# Substitutions in a minibinder against a formylmethanofuran dehydrogenase subunit E domain-containing protein

The target was a formylmethanofuran dehydrogenase subunit E domain-containing protein from Arcobacteraceae.

Target sequence: MKNIDFYKDVESIVLKDKLGQFLGVDEDFEYTFKDVVKLSGHSCPTVAGAYLMTIYSLKKLYENELPVRGEIKVELRDSKSSGITGVLANVASFLTGAKEEDGFKGLQGKFARNNLLKYESSIKGDIRFTRIDNEKSIEVSYDLTNIALSNFNPTLMQRGLQESASKEELETFGATWQQRVKEILTVHKDKTLIFY

Starting binder: SLKEQTAGLSAKETIQILDIVFNFFEMEMNSEQRKGLKKLRKEKDKRIEQAPEGDKRETAKKFLRKLMRFAHKNYNITDPYDDYD

Here is the predicted structure of the unmutated complex.
């Protein structure tokens, strides 16, 4: 049994992408937590939180419709250099297609991805998602204070980083780390988001 | 306990543990708590840089205690590393 076997049990999200459809990609896009892990290069509580914030905000915002990539504005409260903000933005950008000024400029003014993501917005939540078609929005924050703290072992992590941990110690560290990610994405998923 | 785990460590190793615990709380805390964490981390970095080499280990240990107290008292986070008071 692999540490990441639970990834398949995490709810995915399906989005329409009108640019993809125009260019002949003749199916909607399904994104999974594993896709976000591949994008981020790691699986941690912050990446898990960013995934949950994005998929459940979009599901609330679109209700019975599929969310539409490229038609969603993403606003981060904090600066791009602040704490975890970059991780939140990267995950939200991947799922929604929203980019800063350097995004795809579109085809004759259609399907643009630029200027859909910005930082330092005057919002209460960590992120605000806004539908361009109707201007409805939702703000969300990630908050773990209602669940037990991780059984994280900082000295084991230190020994791993110093290359002085045994193979067994490294395997234990990785399993414990992924167990926390699993708990956030499964057991505690209804306890970690605050919507405004 | 974290106090016991750090008892035989060098200044460098203690500072590494302190940074690892800061990074851990950054992942676990909400946005309001992280504002206070950022301030504490800036103070920690400044005081460790300014400390004489022979004092850096004890300075780092003092900040580890401050960090645990910050997490426990100010933000009502249960702390499995809290073995003082």

All structures and binding outcomes were computed rather than measured.

## 1. Q16N

Binder Q16, in helix 2, hydrogen-bonded to target Q158 and Q162. Q16N was predicted to be harmless, and the starting design remained the parent. The shorter amide only grazed Q158, suggesting that those bonds were dispensable, although a new salt bridge from binder R34 to target D126 may have compensated.

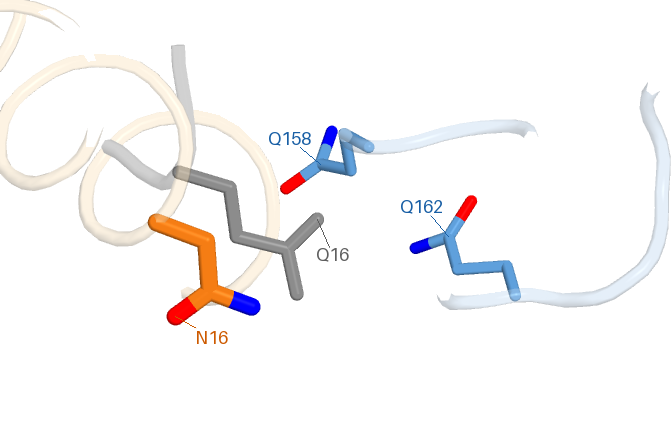
Q16N beside target Q158 and Q162, with the old side chain gray, the new one orange and target residues blue. These views use one predicted model apiece and draw its polar contacts as dashes; the discussion ignores those that don't recur across predictions.

## 2. E28Q

E28Q neutralized a helix 2 residue that formed a salt bridge with target R180. Predicted affinity decreased, and the parent was kept. The variant could not be placed reliably on the target, plausibly because an amide cannot replace the charge pairing.

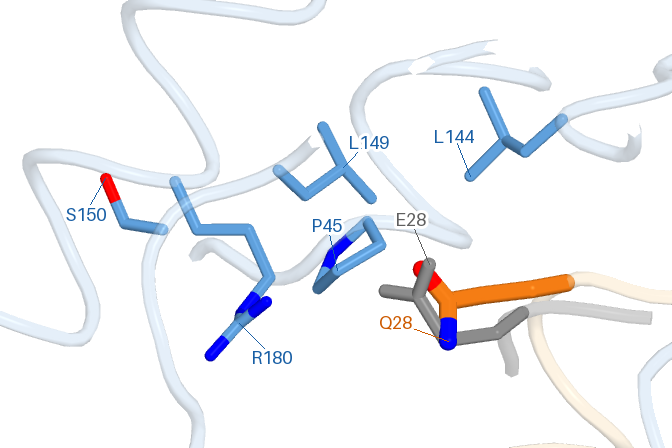
E28Q with target R180, L144 and L149.

## 3. V21N+F25Y

In helix 2, binder V21 rested on target P154 and binder F25 on target L149. V21N+F25Y greatly underperformed in silico and was dropped. No dependable binding geometry emerged. Polar groups may suit these nonpolar contacts poorly, but neither substitution was tested alone.

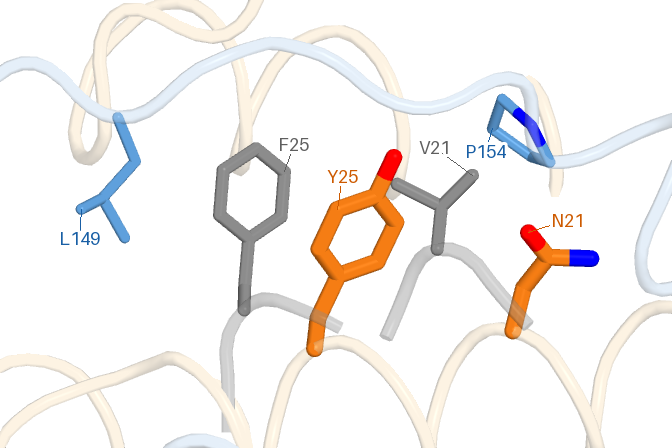
V21N+F25Y with target L149 and P154.

## 4. D79N

D79N removed the charge from a binder loop residue with no persistent target contact. It was computed to be favorable and entered the parent. N79 also lacked a persistent contact, so the contacts did not explain the gain.

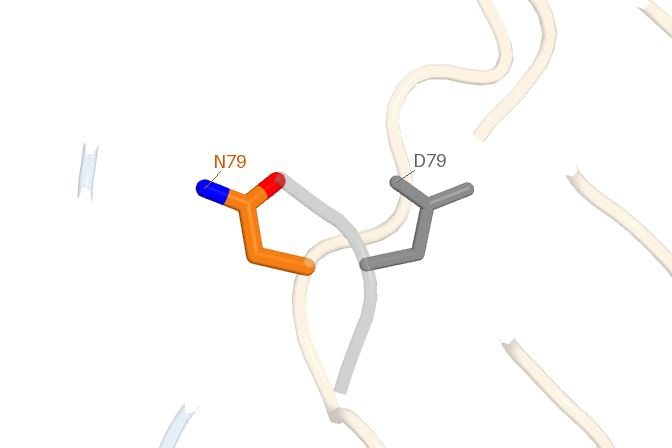
D79N, with the old binder overlaid on the new pose and no target residue near enough to draw.

## 5. F24Y

F24Y added a hydroxyl to a helix 2 ring lying against target L149, S150 and F152. Predicted affinity increased, and the substitution was carried forward. Y24 hydrogen-bonded to target S150 and contacted F152 and W177, probably adding a polar interaction while preserving aromatic packing.

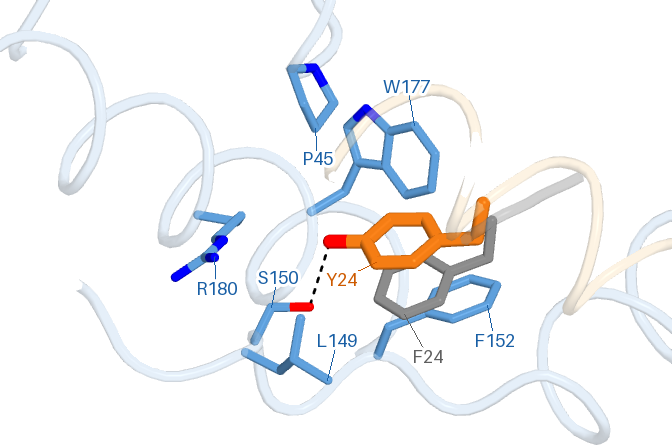
F24Y among target L149, S150, F152 and W177.

## 6. Y81F

Y81F removed the hydroxyl from a binder loop residue touching target P154. Predicted affinity was essentially unchanged, and the parent stayed. F81 made no lasting target contact, suggesting that this ring's packing contributed little.

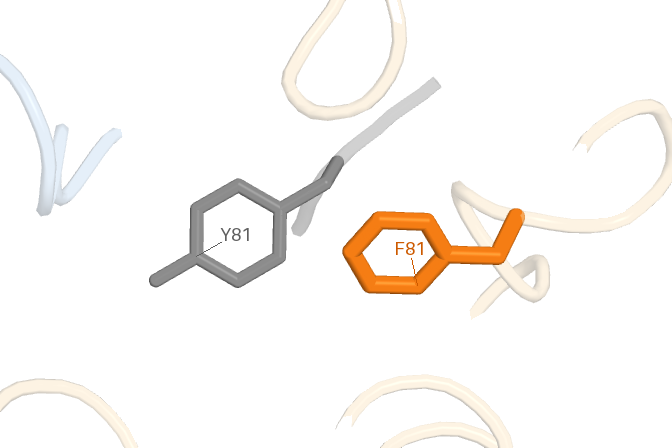
Y81F, with the old binder overlaid on the new pose and no target residue within drawing range.

## 7. V21L+D82L

Binder V21 contacted target P154, whereas the binder loop residue D82 had no stable partner. V21L+D82L outperformed the parent in silico by a wide margin and replaced it. Both leucines met P154, binder Y75 reached target L149, and binder N79 hydrogen-bonded to the target S150 backbone, while binder Y24 lost its bond to S150. Better nonpolar coverage of the proline was a likely cause, though neither leucine could be credited separately.

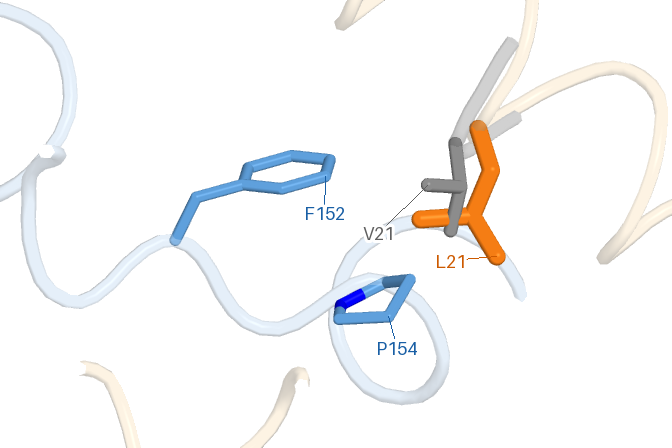
V21L beside target F152 and P154.

## 8. Y75L

The binder loop residue Y75 lay against target T145 and L149. Y75L was computed to be neutral and was not adopted. Leucine kept both contacts, implying that an aromatic ring was unnecessary. Binder N76 and T78 gained backbone hydrogen bonds with target L149 as binder N79 lost its bond to target S150.

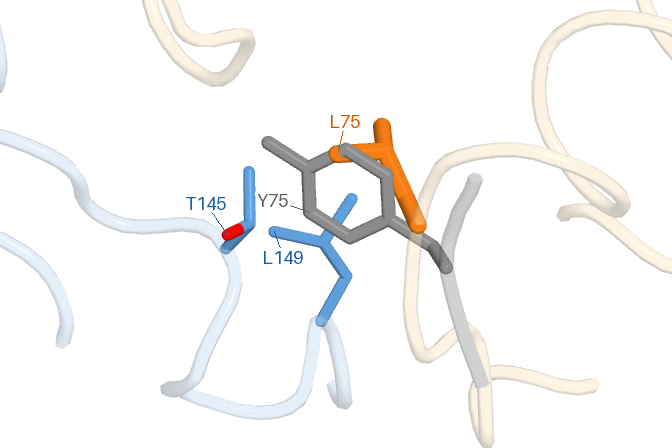
Y75L with target T145 and L149.

## 9. L21W

L21W enlarged a helix 2 side chain resting on target P154. The substitution was predicted to be harmful, so leucine stayed. Tryptophan additionally reached target F152, but binder Q5 and I17 shifted from target T155 to P154. The bulky ring may have displaced neighboring interactions.

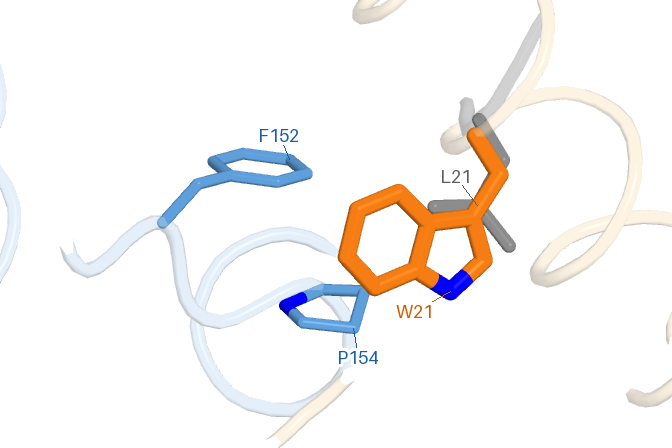
L21W beside target F152 and P154.

## 10. Q16S+I20L

In helix 2, binder Q16 hydrogen-bonded to target Q158 and Q162, while binder I20 nestled among target F152, P154, M157, Q158 and L161. Q16S+I20L underperformed in silico and was discarded. S16 kept only the Q158 bond, and L20 lost F152 and P154. The earlier tolerance of Q16N pointed toward poorer packing at position 20, without isolating it.

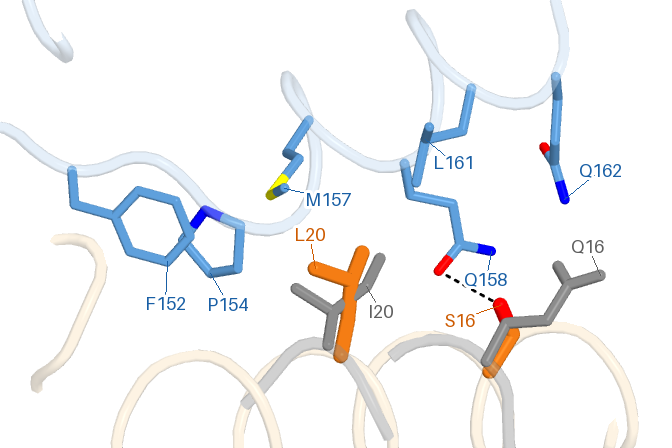
Q16S+I20L with target F152, P154, M157, Q158, L161 and Q162.

## 11. Y24W+Y75S

Binder Y24 contacted target L149 and F152, and binder Y75 contacted target T145 and L149. With Y24W+Y75S, predicted affinity decreased sharply, and both tyrosines were retained. W24 touched target S150, F152 and W177, while S75 kept only L149. An oversized ring, reduced loop packing or both could have been responsible.

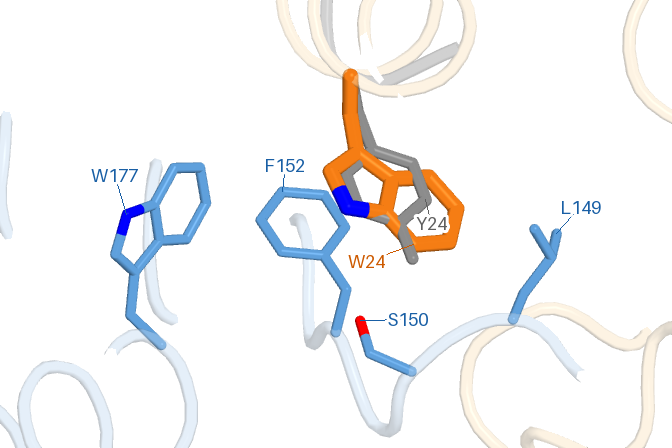
Y24W among target L149, S150, F152 and W177.

## 12. Y81N

Binder Y81 now leaned on target F152 and N153. Y81N was predicted to be harmless, leaving the parent unchanged. Asparagine kept the N153 contact and hydrogen-bonded to the target N151 backbone, again suggesting a permissive loop position.

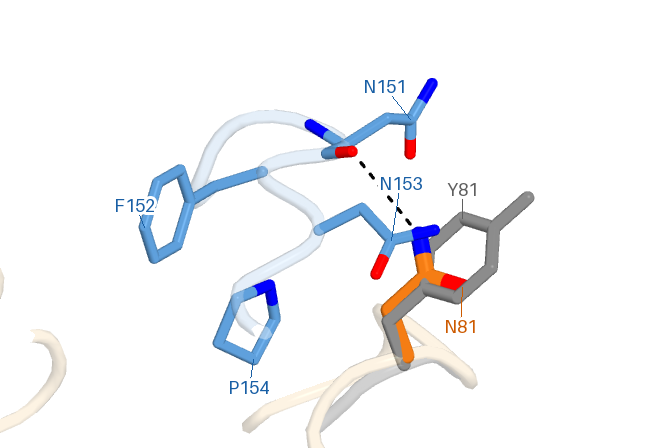
Y81N with target N151, F152, N153 and P154.

## 13. Q5L

Binder Q5, in helix 1, both touched and hydrogen-bonded to target T155. Q5L was computed to be unfavorable and was set aside. Leucine preserved the packing but could not bond to the threonine, a plausible cause of the decline. Binder Y81 also lost contact with target F152.

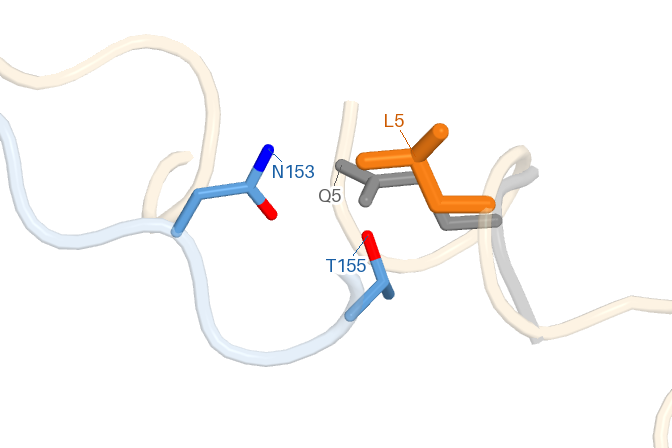
Q5L near target N153 and T155.

## 14. F25V+M27I

In helix 2, binder F25 only brushed target L149, whereas binder M27 lay against target C44, P45 and W177 and made a backbone hydrogen bond to Y142. F25V+M27I was predicted to be very harmful and was rejected. The modelled complex was too uncertain to assign contacts. Losing methionine's flexible reach or introducing β-branched residues into the helix might explain the result.

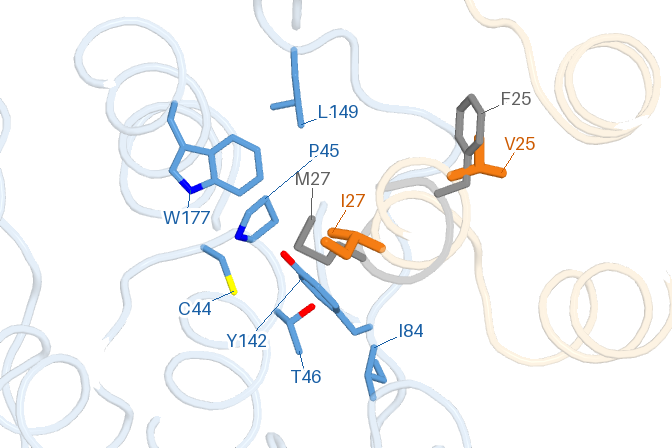
F25V+M27I with target C44, P45, Y142, L149 and W177.

## 15. S31H

Binder S31, in helix 3, made marginal contact with target R77 and D126. S31H performed about as well as the parent in silico and was not retained. Histidine packed against and hydrogen-bonded to R77, but binder N30 lost target T145, perhaps offsetting any benefit.

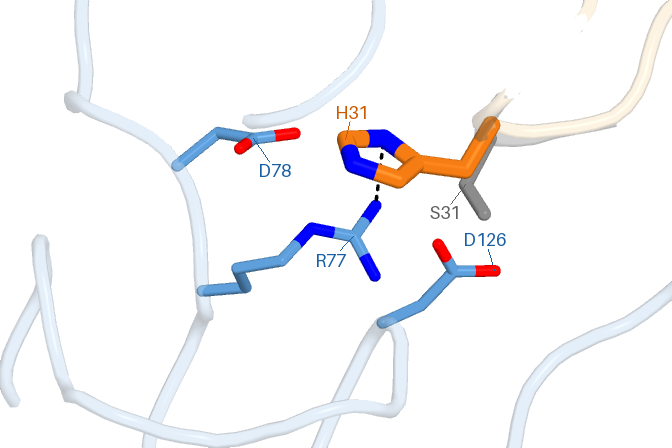
S31H near target R77, D78 and D126.

## 16. L9Y

The binder loop residue L9 scarcely reached target Q158. L9Y was predicted to be helpful and became part of the parent. Tyrosine lay against Q158 and hydrogen-bonded to it, probably benefiting from its greater length and polar tip. Binder I17 also gained target P154, and binder Y24 recovered its bond to target S150.

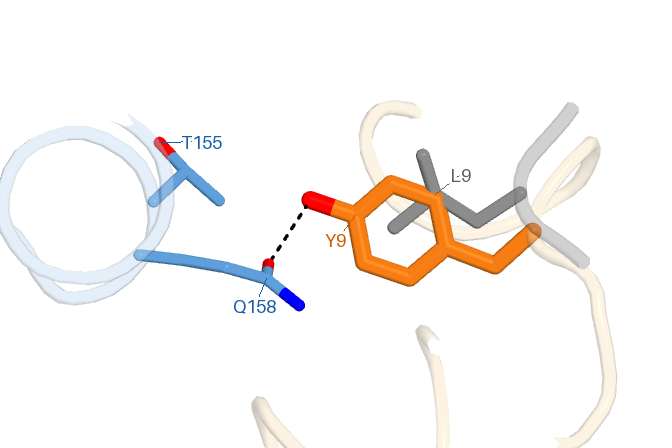
L9Y beside target T155 and Q158.

## 17. Y24L

Y24L replaced the binder ring that contacted target F152 and hydrogen-bonded to S150. Predicted affinity decreased, so tyrosine remained. Leucine touched target F152, M157 and W177 without the hydrogen bond, and binder I20 lost target F152 and P154. Of the residues tried here, tyrosine seemed to combine shape and polarity best.

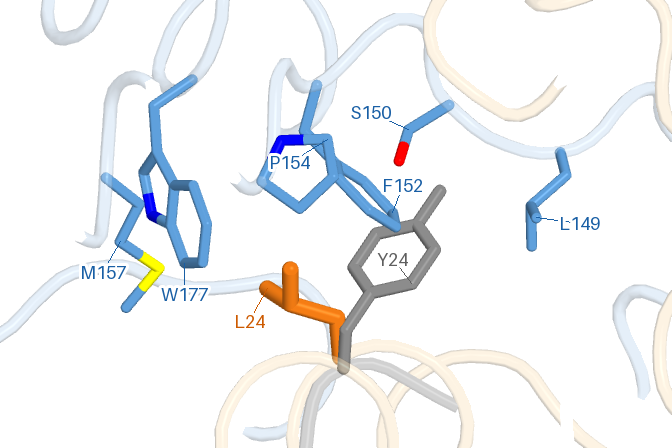
Y24L among target S150, F152, M157 and W177.

## 18. I17E+E28F

In helix 2, binder I17 contacted target P154, T155 and Q158, while binder E28 touched target L149 and paired with R180. I17E+E28F was computed to be strongly unfavorable and was not kept. No reliable pose was obtained. Loss of the salt bridge probably contributed, as with E28Q, and a charge at the packed position 17 may have added to the cost.

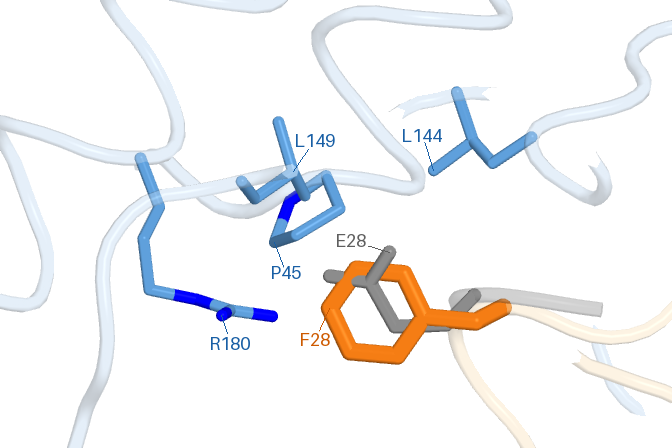
E28F with target P45, L144, L149 and R180.

## Final design and target preferences

The best design carried L9Y+V21L+F24Y+D79N+D82L. It far outperformed the starting binder in silico, and its interface was predicted with confidence.

Final sequence: SLKEQTAGYSAKETIQILDILFNYFEMEMNSEQRKGLKKLRKEKDKRIEQAPEGDKRETAKKFLRKLMRFAHKNYNITNPYLDYD

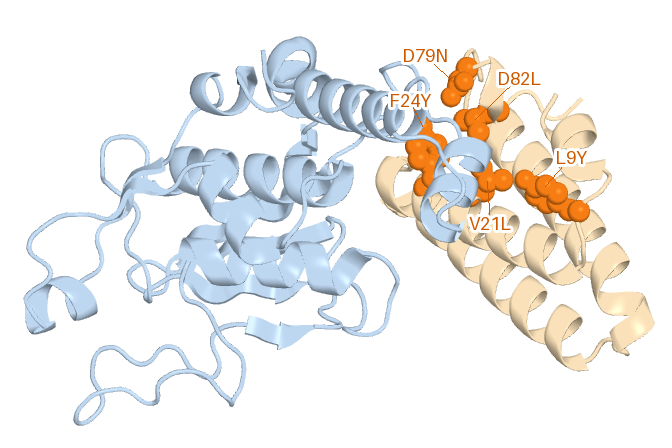
The final complex, with the target pale blue, the binder pale orange and side chains differing from the start as orange spheres.

The predictions favored nonpolar coverage of the target surface around F152 and P154, supplied by binder I17, I20, L21 and L82, although the leucines were introduced only together. Binder M27 extended the interface to target C44, P45 and W177. Around this core, the preferred binder residues were glutamate at 28 for target R180, tyrosine at 24 for target S150 and F152, glutamine at 5 for target T155, and tyrosine at 9 for target Q158. Neutral asparagine was preferred over aspartate at binder position 79, while positions 16, 31, 75 and 81 tolerated the single substitutions tried.

The predictions disfavored neutralizing binder E28, placing leucine at 5 or 24, and enlarging 21 to tryptophan. Paired substitutions also argued, less specifically, against polar residues at 17 and 21 and against reshaping I20 or M27.